Helical minibinder designs against an RNA polymerase sigma factor

This site on a Pseudomonadota RNA polymerase sigma factor poses a problem of mixed chemistry. Its helices display aliphatic side chains and a tryptophan alongside glutamines, acids and an arginine, so a binder has to cover nonpolar surface while leaving polar groups with water or a partner. The starting binder has 63 residues and meets the site with two helices.

Target sequence: MVAIVDPDEDLVRRVGQGDPAAAQTLVSRKLPRILSLAQRMLGDAVEAEDVAQETMLKAWRQAPKWTPGKARFDTWLHRVALNLCYDRLRRRREIPTDTPPDRPDEGPAPDRGLLAAETGVRVTAALKRLPDRQREAIVLCHYQELSNIDAAALMEISVEALESLLSRGRRALRLALSDIGPGSIRGDGR

Starting binder sequence: MSKRVRRLAKERFVPISKRFQEIIDDDDDDDDGEEGRRRRESLLSFFYAIALVLAEREERREQ

Here is the predicted structure of the unmutated complex.
């Protein structure tokens, strides 16, 4: 049997042994990527930082217990971060708003003259409107650049199911973003 | 590393360590020996590394 090659194996072992330099390296290597994951899933910078910090603490606590050879550490880390994201998404749905929303419903697109920063806001809003599993598929495959095989394994679904989620999610994003200013990015599809 | 990033990291370190203080206190670790000290030093280094990454991201967004 061929053992799984894990580029993080030595680093995680040293973190588990209490090496402060290894702890710094683990954070430097992983935290920016986990922050990006959480920001794309949640669409809220404060919550994304909280998820990313908690994910890294769980990594530090797990390092002394980490058993090499079953799965890559990075795969486990992504799963921890996603579980925390889903905990927060579930809480949003269980807490009704008793006051009027601070933000109105989706109005007309802002004036095209201000589109660079507002395009990022529009993409974030469009991701938030996707069903959770479609958003997850896009975040893993497009933004985290995992292969379809690796993303499907992480999500515990077939590759065919992942491809269906990606197809539906990408279509929804194209429709939601079809009227954004730079024509080269805006899809003409409806 | 800029002086502003160092200052921001120090400011972020306190809330990070406070947020997770309950986790640290829930570890009933009476080990005053070398291993306990080493784990504590590793955790503090870990919190500071988190603070640095967050400070660097804040610096980039404010440019």
């Amino acid at each position: 049997m061929v053992a799984i090659v894990d580029p993080d194996e030595d680093l995680v072992r040293r973190v588990g042994q209490g090496d402060p330099a290894a702890a710094q390296t683990l954070v430097s290597r992983k935290l920016p990527r986990i922050l990006s994951l959480a920001q794309r899933m949640l669409g809220d910078a404060v919550e994304a930082e909280d998820v990313a910090q908690e994910t890294m603490l769980k990594a530090w606590r797990q390092a002394p217990k980490w058993t090499p050879g079953k799965a890559r550490f990075d795969t486990w880390l992504h799963r921890v971060a996603l579980n925390l994201c889903y905990d927060r998404l579930r809480r949003r749905r269980e807490i009704p708003t008793d006051t009027p929303p601070d933000r109105p419903d989706e109005g007309p697109a802002p004036d095209r003259g201000l589109l660079a920063a507002e395009t990022g806001v529009r993409v974030t809003a469009a991701l938030k409107r996707l069903p959770d599993r479609q958003r997850e598929a896009i975040v893993l495959c497009h933004y985290q650049e995992l292969s379809n095989i690796d993303a499907a394994a992480l999500m515990e679904i077939s590759v065919e199911a992942l491809e269906s989620l990606l197809s539906r999610g990408r279509r929804a994003l194209r429709l939601a973003l079809s009227d954004i200013g730079p024509g080269s990015i805006r899809g003409d599809g409806r | 590393m800029s002086k502003r990033v160092r200052r921001l990291a120090k400011e972020r370190f306190v809330p990070i360590s406070k947020r997770f203080q309950e986790i640290i206190d829930d570890d009933d670790d009476d080990d005053d020996g070398e291993e306990g000290r080493r784990r504590r030093e590793s955790l503090l280094s870990f919190f500071y590394a988190i603070a640095l990454v967050l400070a660097e991201r804040e610096e980039r967004r404010e440019q």

All structures here are computed, as are the effects on binding, and none has been tested by experiment. Each design is made from, and compared with, the best so far, called the parent sequence. Replacements are always in the binder.

Design 1. R19Q/L54V replaces an arginine that forms a salt bridge with target D50 and a hydrogen bond with Q53, and a leucine lying against target E49 and Q53. Predicted affinity falls sharply. Binder Q19 makes no lasting contact, and V54 only grazes target L35 and E49. Lost charge pairing and shorter reach may both contribute.

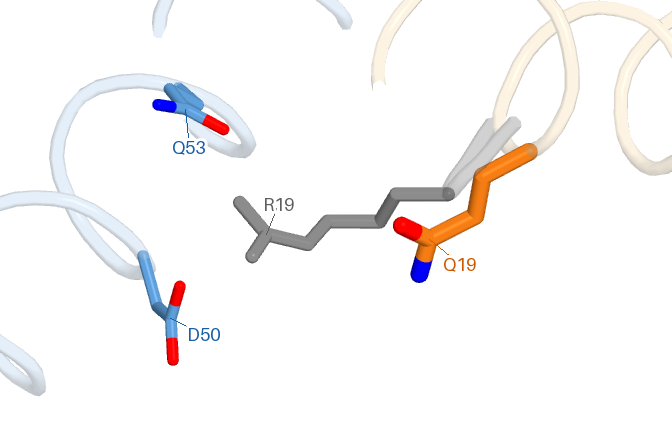
R19Q near target D50 and Q53, with the old side chain in gray, the new one in orange and target residues in blue. Here and below, any dashes link polar atoms that lie close in one sampled model; the discussion ignores those that don't recur across predictions.

Design 2. In I16H/S45G/F47H, the original isoleucine rests on target Q53, the serine hydrogen-bonds to target Q24 and the P20 backbone, and the phenylalanine brushes target L57. The design ranks lower. Binder H16 and G45 have no stable contacts, while H47 just reaches target Q53. Lost packing is a plausible cost, and glycine may also loosen the second helix.

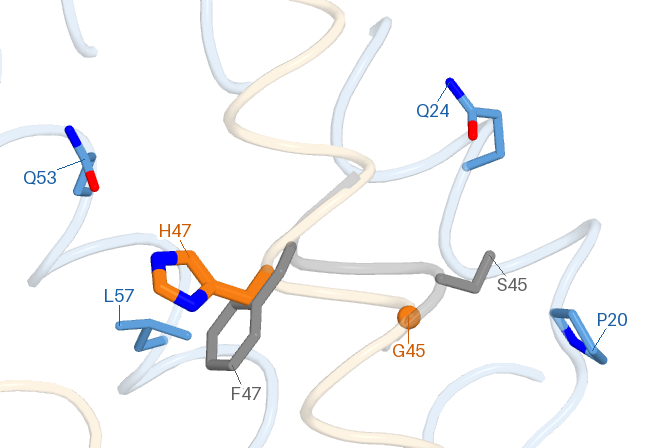
S45G and F47H with target P20, Q24, Q53 and L57.

Design 3. F20Y/R39T/I50H changes the ring over target Q53, E54 and L57, the arginine against target W60, and the isoleucine on target V27 and L31. The combination is expected to reduce affinity. The tyrosine keeps most of the old ring's partners, the threonine leaves W60, and the histidine sits against L31 and Q53. A polar imidazole probably suits this aliphatic patch less well than isoleucine, though its effect is not isolated.

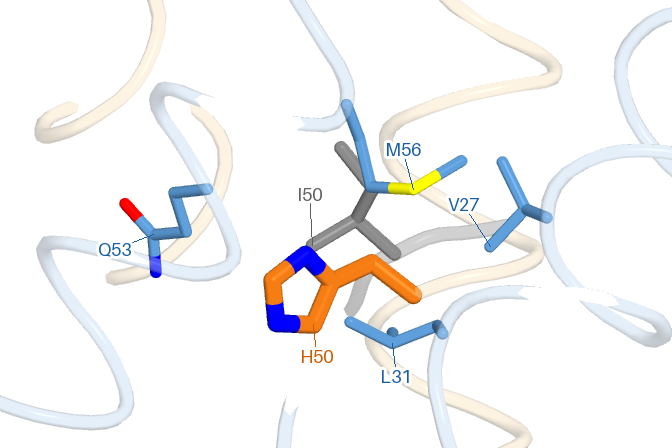
I50H among target V27, L31, Q53 and M56.

Design 4. R39H/F46E replaces the arginine on target W60 and a phenylalanine nestled among target A23, V27, M56 and W60. Predicted affinity is far lower. The binder can no longer be placed reliably, so its new contacts are unknown. The likeliest cause is the cost of burying a carboxylate where an aromatic ring fills a nonpolar pocket.

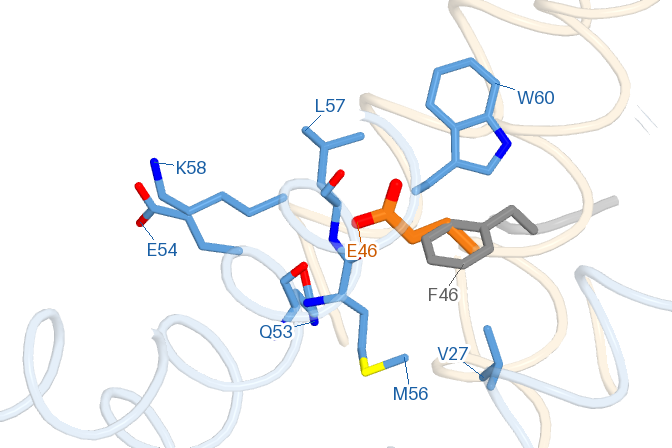
F46E, overlaid on the parent's pose, with target V27, M56, L57, W60 and nearby residues.

Design 5. L43F/L54K exchanges one leucine touching target W60 and another touching target E49 and Q53. This pair is predicted to be very harmful. The phenylalanine still meets W60, and the lysine hydrogen-bonds to Q53 in place of the leucine's packing. That bond may be poor compensation for nonpolar contact, and the larger ring may crowd the tryptophan.

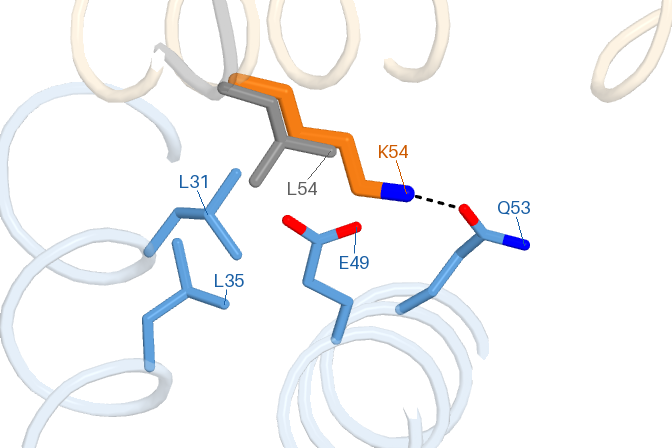
L54K beside target L31, L35, E49 and Q53.

Design 6. F20A alone removes the ring that covers target Q53, E54 and L57. Predicted affinity falls. The alanine holds no contact with the target, and binder F47 settles against target L57. In this parent sequence, that adjustment apparently does not make up for the missing ring.

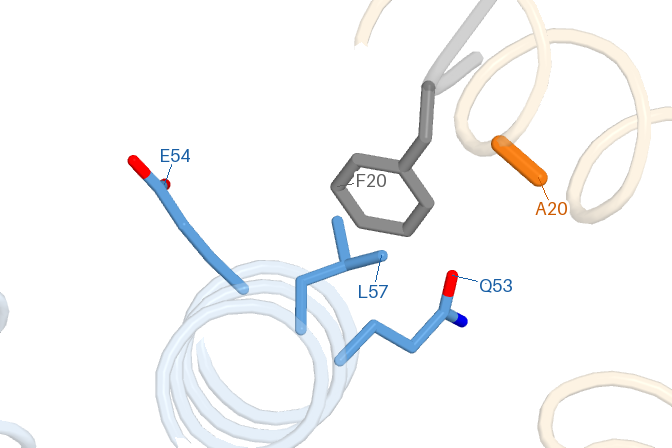
F20A opposite target Q53, E54 and L57.

Design 7. F20A/S45D/V53A removes the same ring and also replaces the serine bonded to target P20 and Q24 and a valine lying on target L31 and P32. It ranks far lower. Binder A20 and D45 lack persistent contacts, A53 only skims target V27 and L31, and binder S42 loses its hydrogen bond to target W60. Trimming nonpolar side chains on both helices may explain why the drop exceeds that of F20A alone.

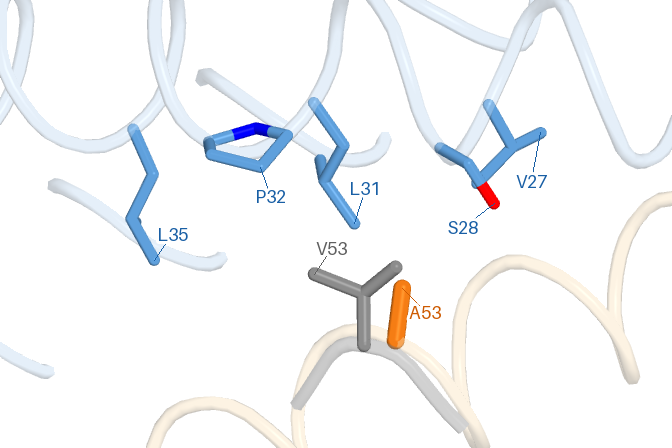
V53A with target V27, S28, L31, P32 and L35.

Design 8. R19K substitutes lysine for the arginine that engages target D50 and Q53. Predicted affinity is about the same, and the starting binder remains the parent sequence. The lysine keeps the salt bridge to D50 but not the hydrogen bond to Q53. Together with design 1, this suggests that positive charge matters more here than arginine's particular shape.

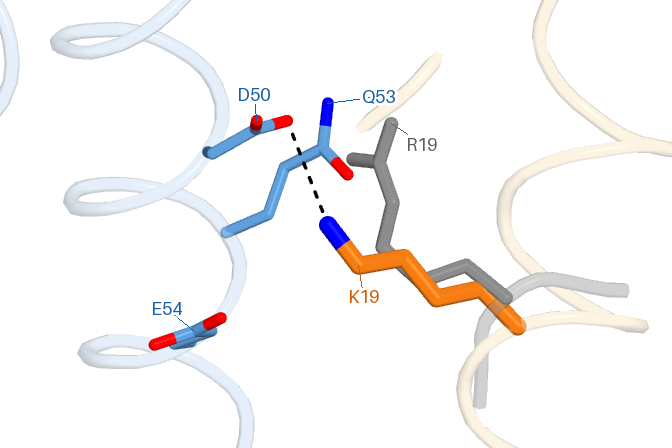
R19K near target D50, Q53 and E54.

Design 9. R12Q/I50S alters an arginine paired with target E49 and the isoleucine on target V27 and L31. These replacements are expected to reduce affinity greatly. No dependable bound arrangement emerges. A small, polar serine probably leaves the hydrophobic patch poorly covered, although removing the salt bridge could add to the loss.

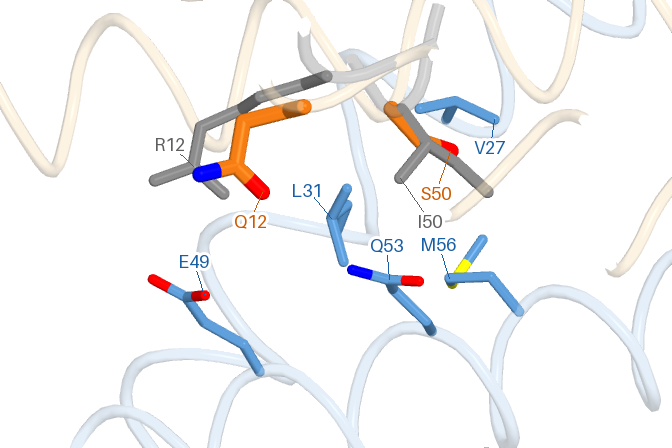
I50S and R12Q with target V27, L31, E49, Q53 and M56.

Design 10. R12Y/S45D replaces the arginine paired with target E49 and the serine that hydrogen-bonds to target P20 and Q24. Predicted affinity rises, and this becomes the parent sequence. The tyrosine makes only glancing contact with E49, as does the aspartate with P20. Elsewhere, binder I50 gains target M56, and binder V53 gains target V27 and S28. The second helix may seat more closely, but the contacts of the new side chains do not themselves explain the gain.

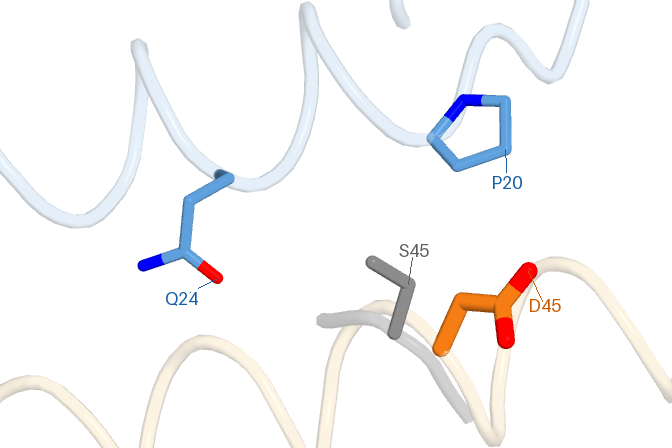
S45D beside target P20 and Q24.

Design 11. L43A shortens a leucine that leans on target W60. The replacement is predicted to be helpful and is carried forward. The alanine still touches W60, and binder I24 now reaches it too. A small side chain seems to let the first helix approach the tryptophan, a reading consistent with design 5, which has phenylalanine here.

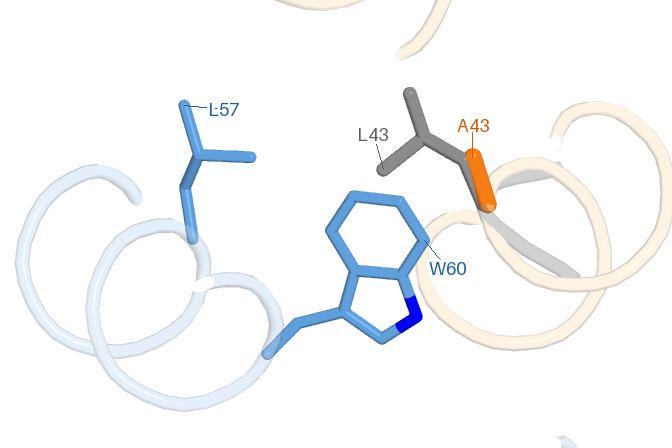
L43A next to target L57 and W60.

Design 12. K3A/I24V/D29G changes the isoleucine now against target W60, along with a helix lysine and a loop aspartate that have no regular target partners. The set is predicted to be harmless but brings no gain, so it is not kept. The valine retains W60, and the other new residues stay off the interface, which probably explains the tolerance.

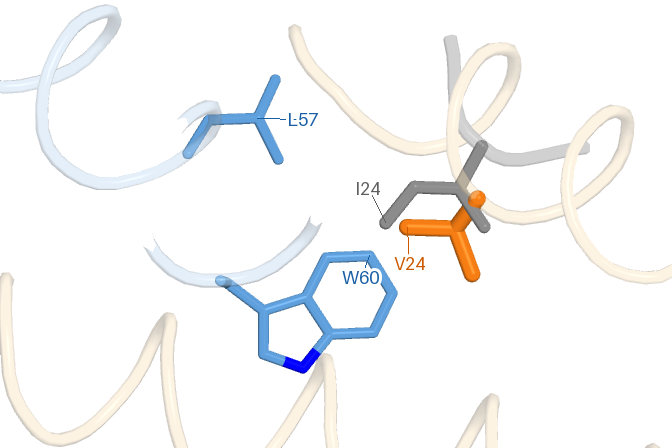
I24V with target L57 and W60.

Design 13. F20A/Q21L/F47A removes a ring on target Q53 and L57, replaces a glutamine outside the interface, and removes another ring on L57. The design ranks higher and becomes the parent sequence. Binder A20 lightly touches target L57 and W60, while L21 and A47 make no sustained contact. Binder Y12 now lies against target E49 and hydrogen-bonds to it, and binder I23 gains target L57. Removing both rings may let the helices settle differently, and leucine may stabilize the first helix. Since F20A alone ranks lower in design 6, its effect may depend on the surrounding sequence, or its companions may outweigh it.

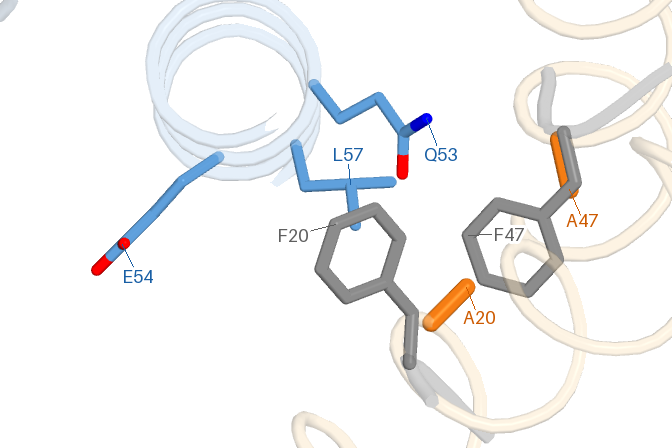
F20A and F47A near target Q53, E54 and L57.

Design 14. I23F/S42L/D45W enlarges an isoleucine touching target L57, W60 and R61, the serine hydrogen-bonded to W60, and the aspartate on target P20. Predicted affinity is lower. The phenylalanine trades W60 for target K58, the leucine meets target G18 and cannot form the serine's bond, and the tryptophan stays on P20. A poorer fit around W60 is a reasonable explanation.

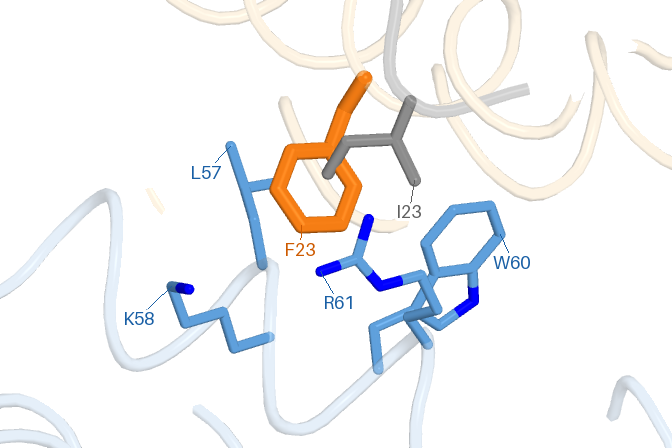
I23F among target L57, K58, W60 and R61.

Design 15. D45N/I50L changes the aspartate on target P20 and the isoleucine against target V27, M56 and L57. Predicted affinity is essentially unchanged, and the parent sequence stands. The asparagine keeps P20, and the leucine keeps the isoleucine's partners and adds target L31, while binder V53 loses target P32. The aspartate's charge appears dispensable, and either aliphatic side chain seems to fill the patch.

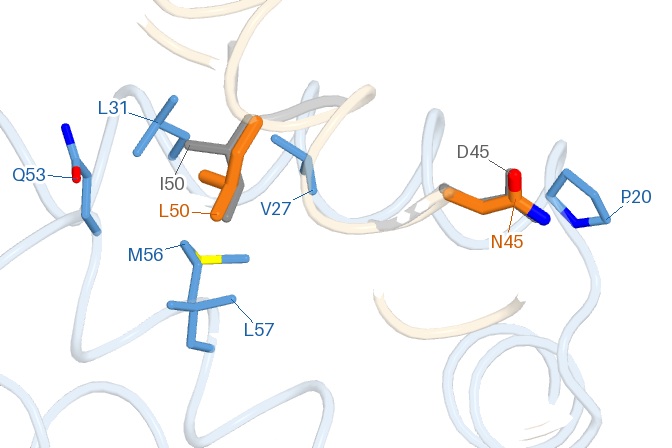
I50L and D45N with target P20, V27, L31, Q53, M56 and L57.

The best overall is design 13, which carries R12Y/F20A/Q21L/L43A/S45D/F47A. Its predicted affinity is far higher than that of the starting binder, and its interface is modeled with confidence.

Final binder sequence: MSKRVRRLAKEYFVPISKRALEIIDDDDDDDDGEEGRRRRESALDFAYAIALVLAEREERREQ

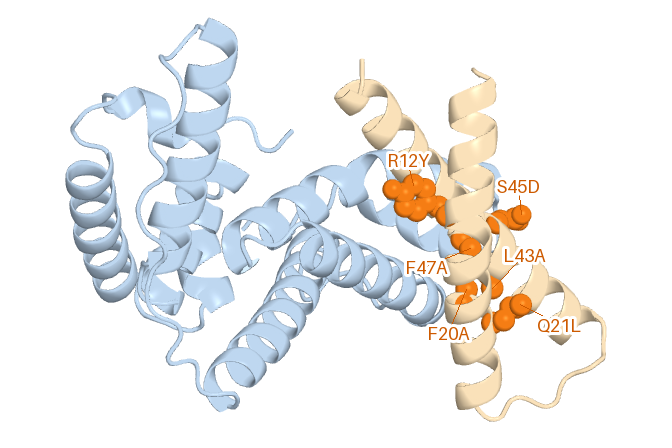
The final complex, with the target in pale blue, the binder in pale orange and side chains that differ from the start as orange spheres.

The predictions favor a nonpolar stripe along the binder's second helix. It consists of an aromatic F46 in the pocket around target A23, V27, M56 and W60, isoleucine or leucine at binder position 50, and V53 and L54 near target L31. Every design that puts a polar, charged or smaller residue at these positions ranks lower, although each also carries other replacements.

Beside this stripe, the models favor arginine or lysine at binder position 19, facing target D50. Binder Y12 hydrogen-bonds to target E49, and binder D27, which is never varied, pairs with target R61. Binder position 45 accepts aspartate or asparagine. Around target W60, the preferred arrangement is a small binder A43, aliphatic residues at positions 23 and 24, and a hydrogen bond from S42. Alanines at binder positions 20 and 47 are favored only as tested, together and with Q21L. The predictions argue against crowding target W60, placing polar groups in the nonpolar stripe, and assuming that a replacement behaves alike in every parent sequence.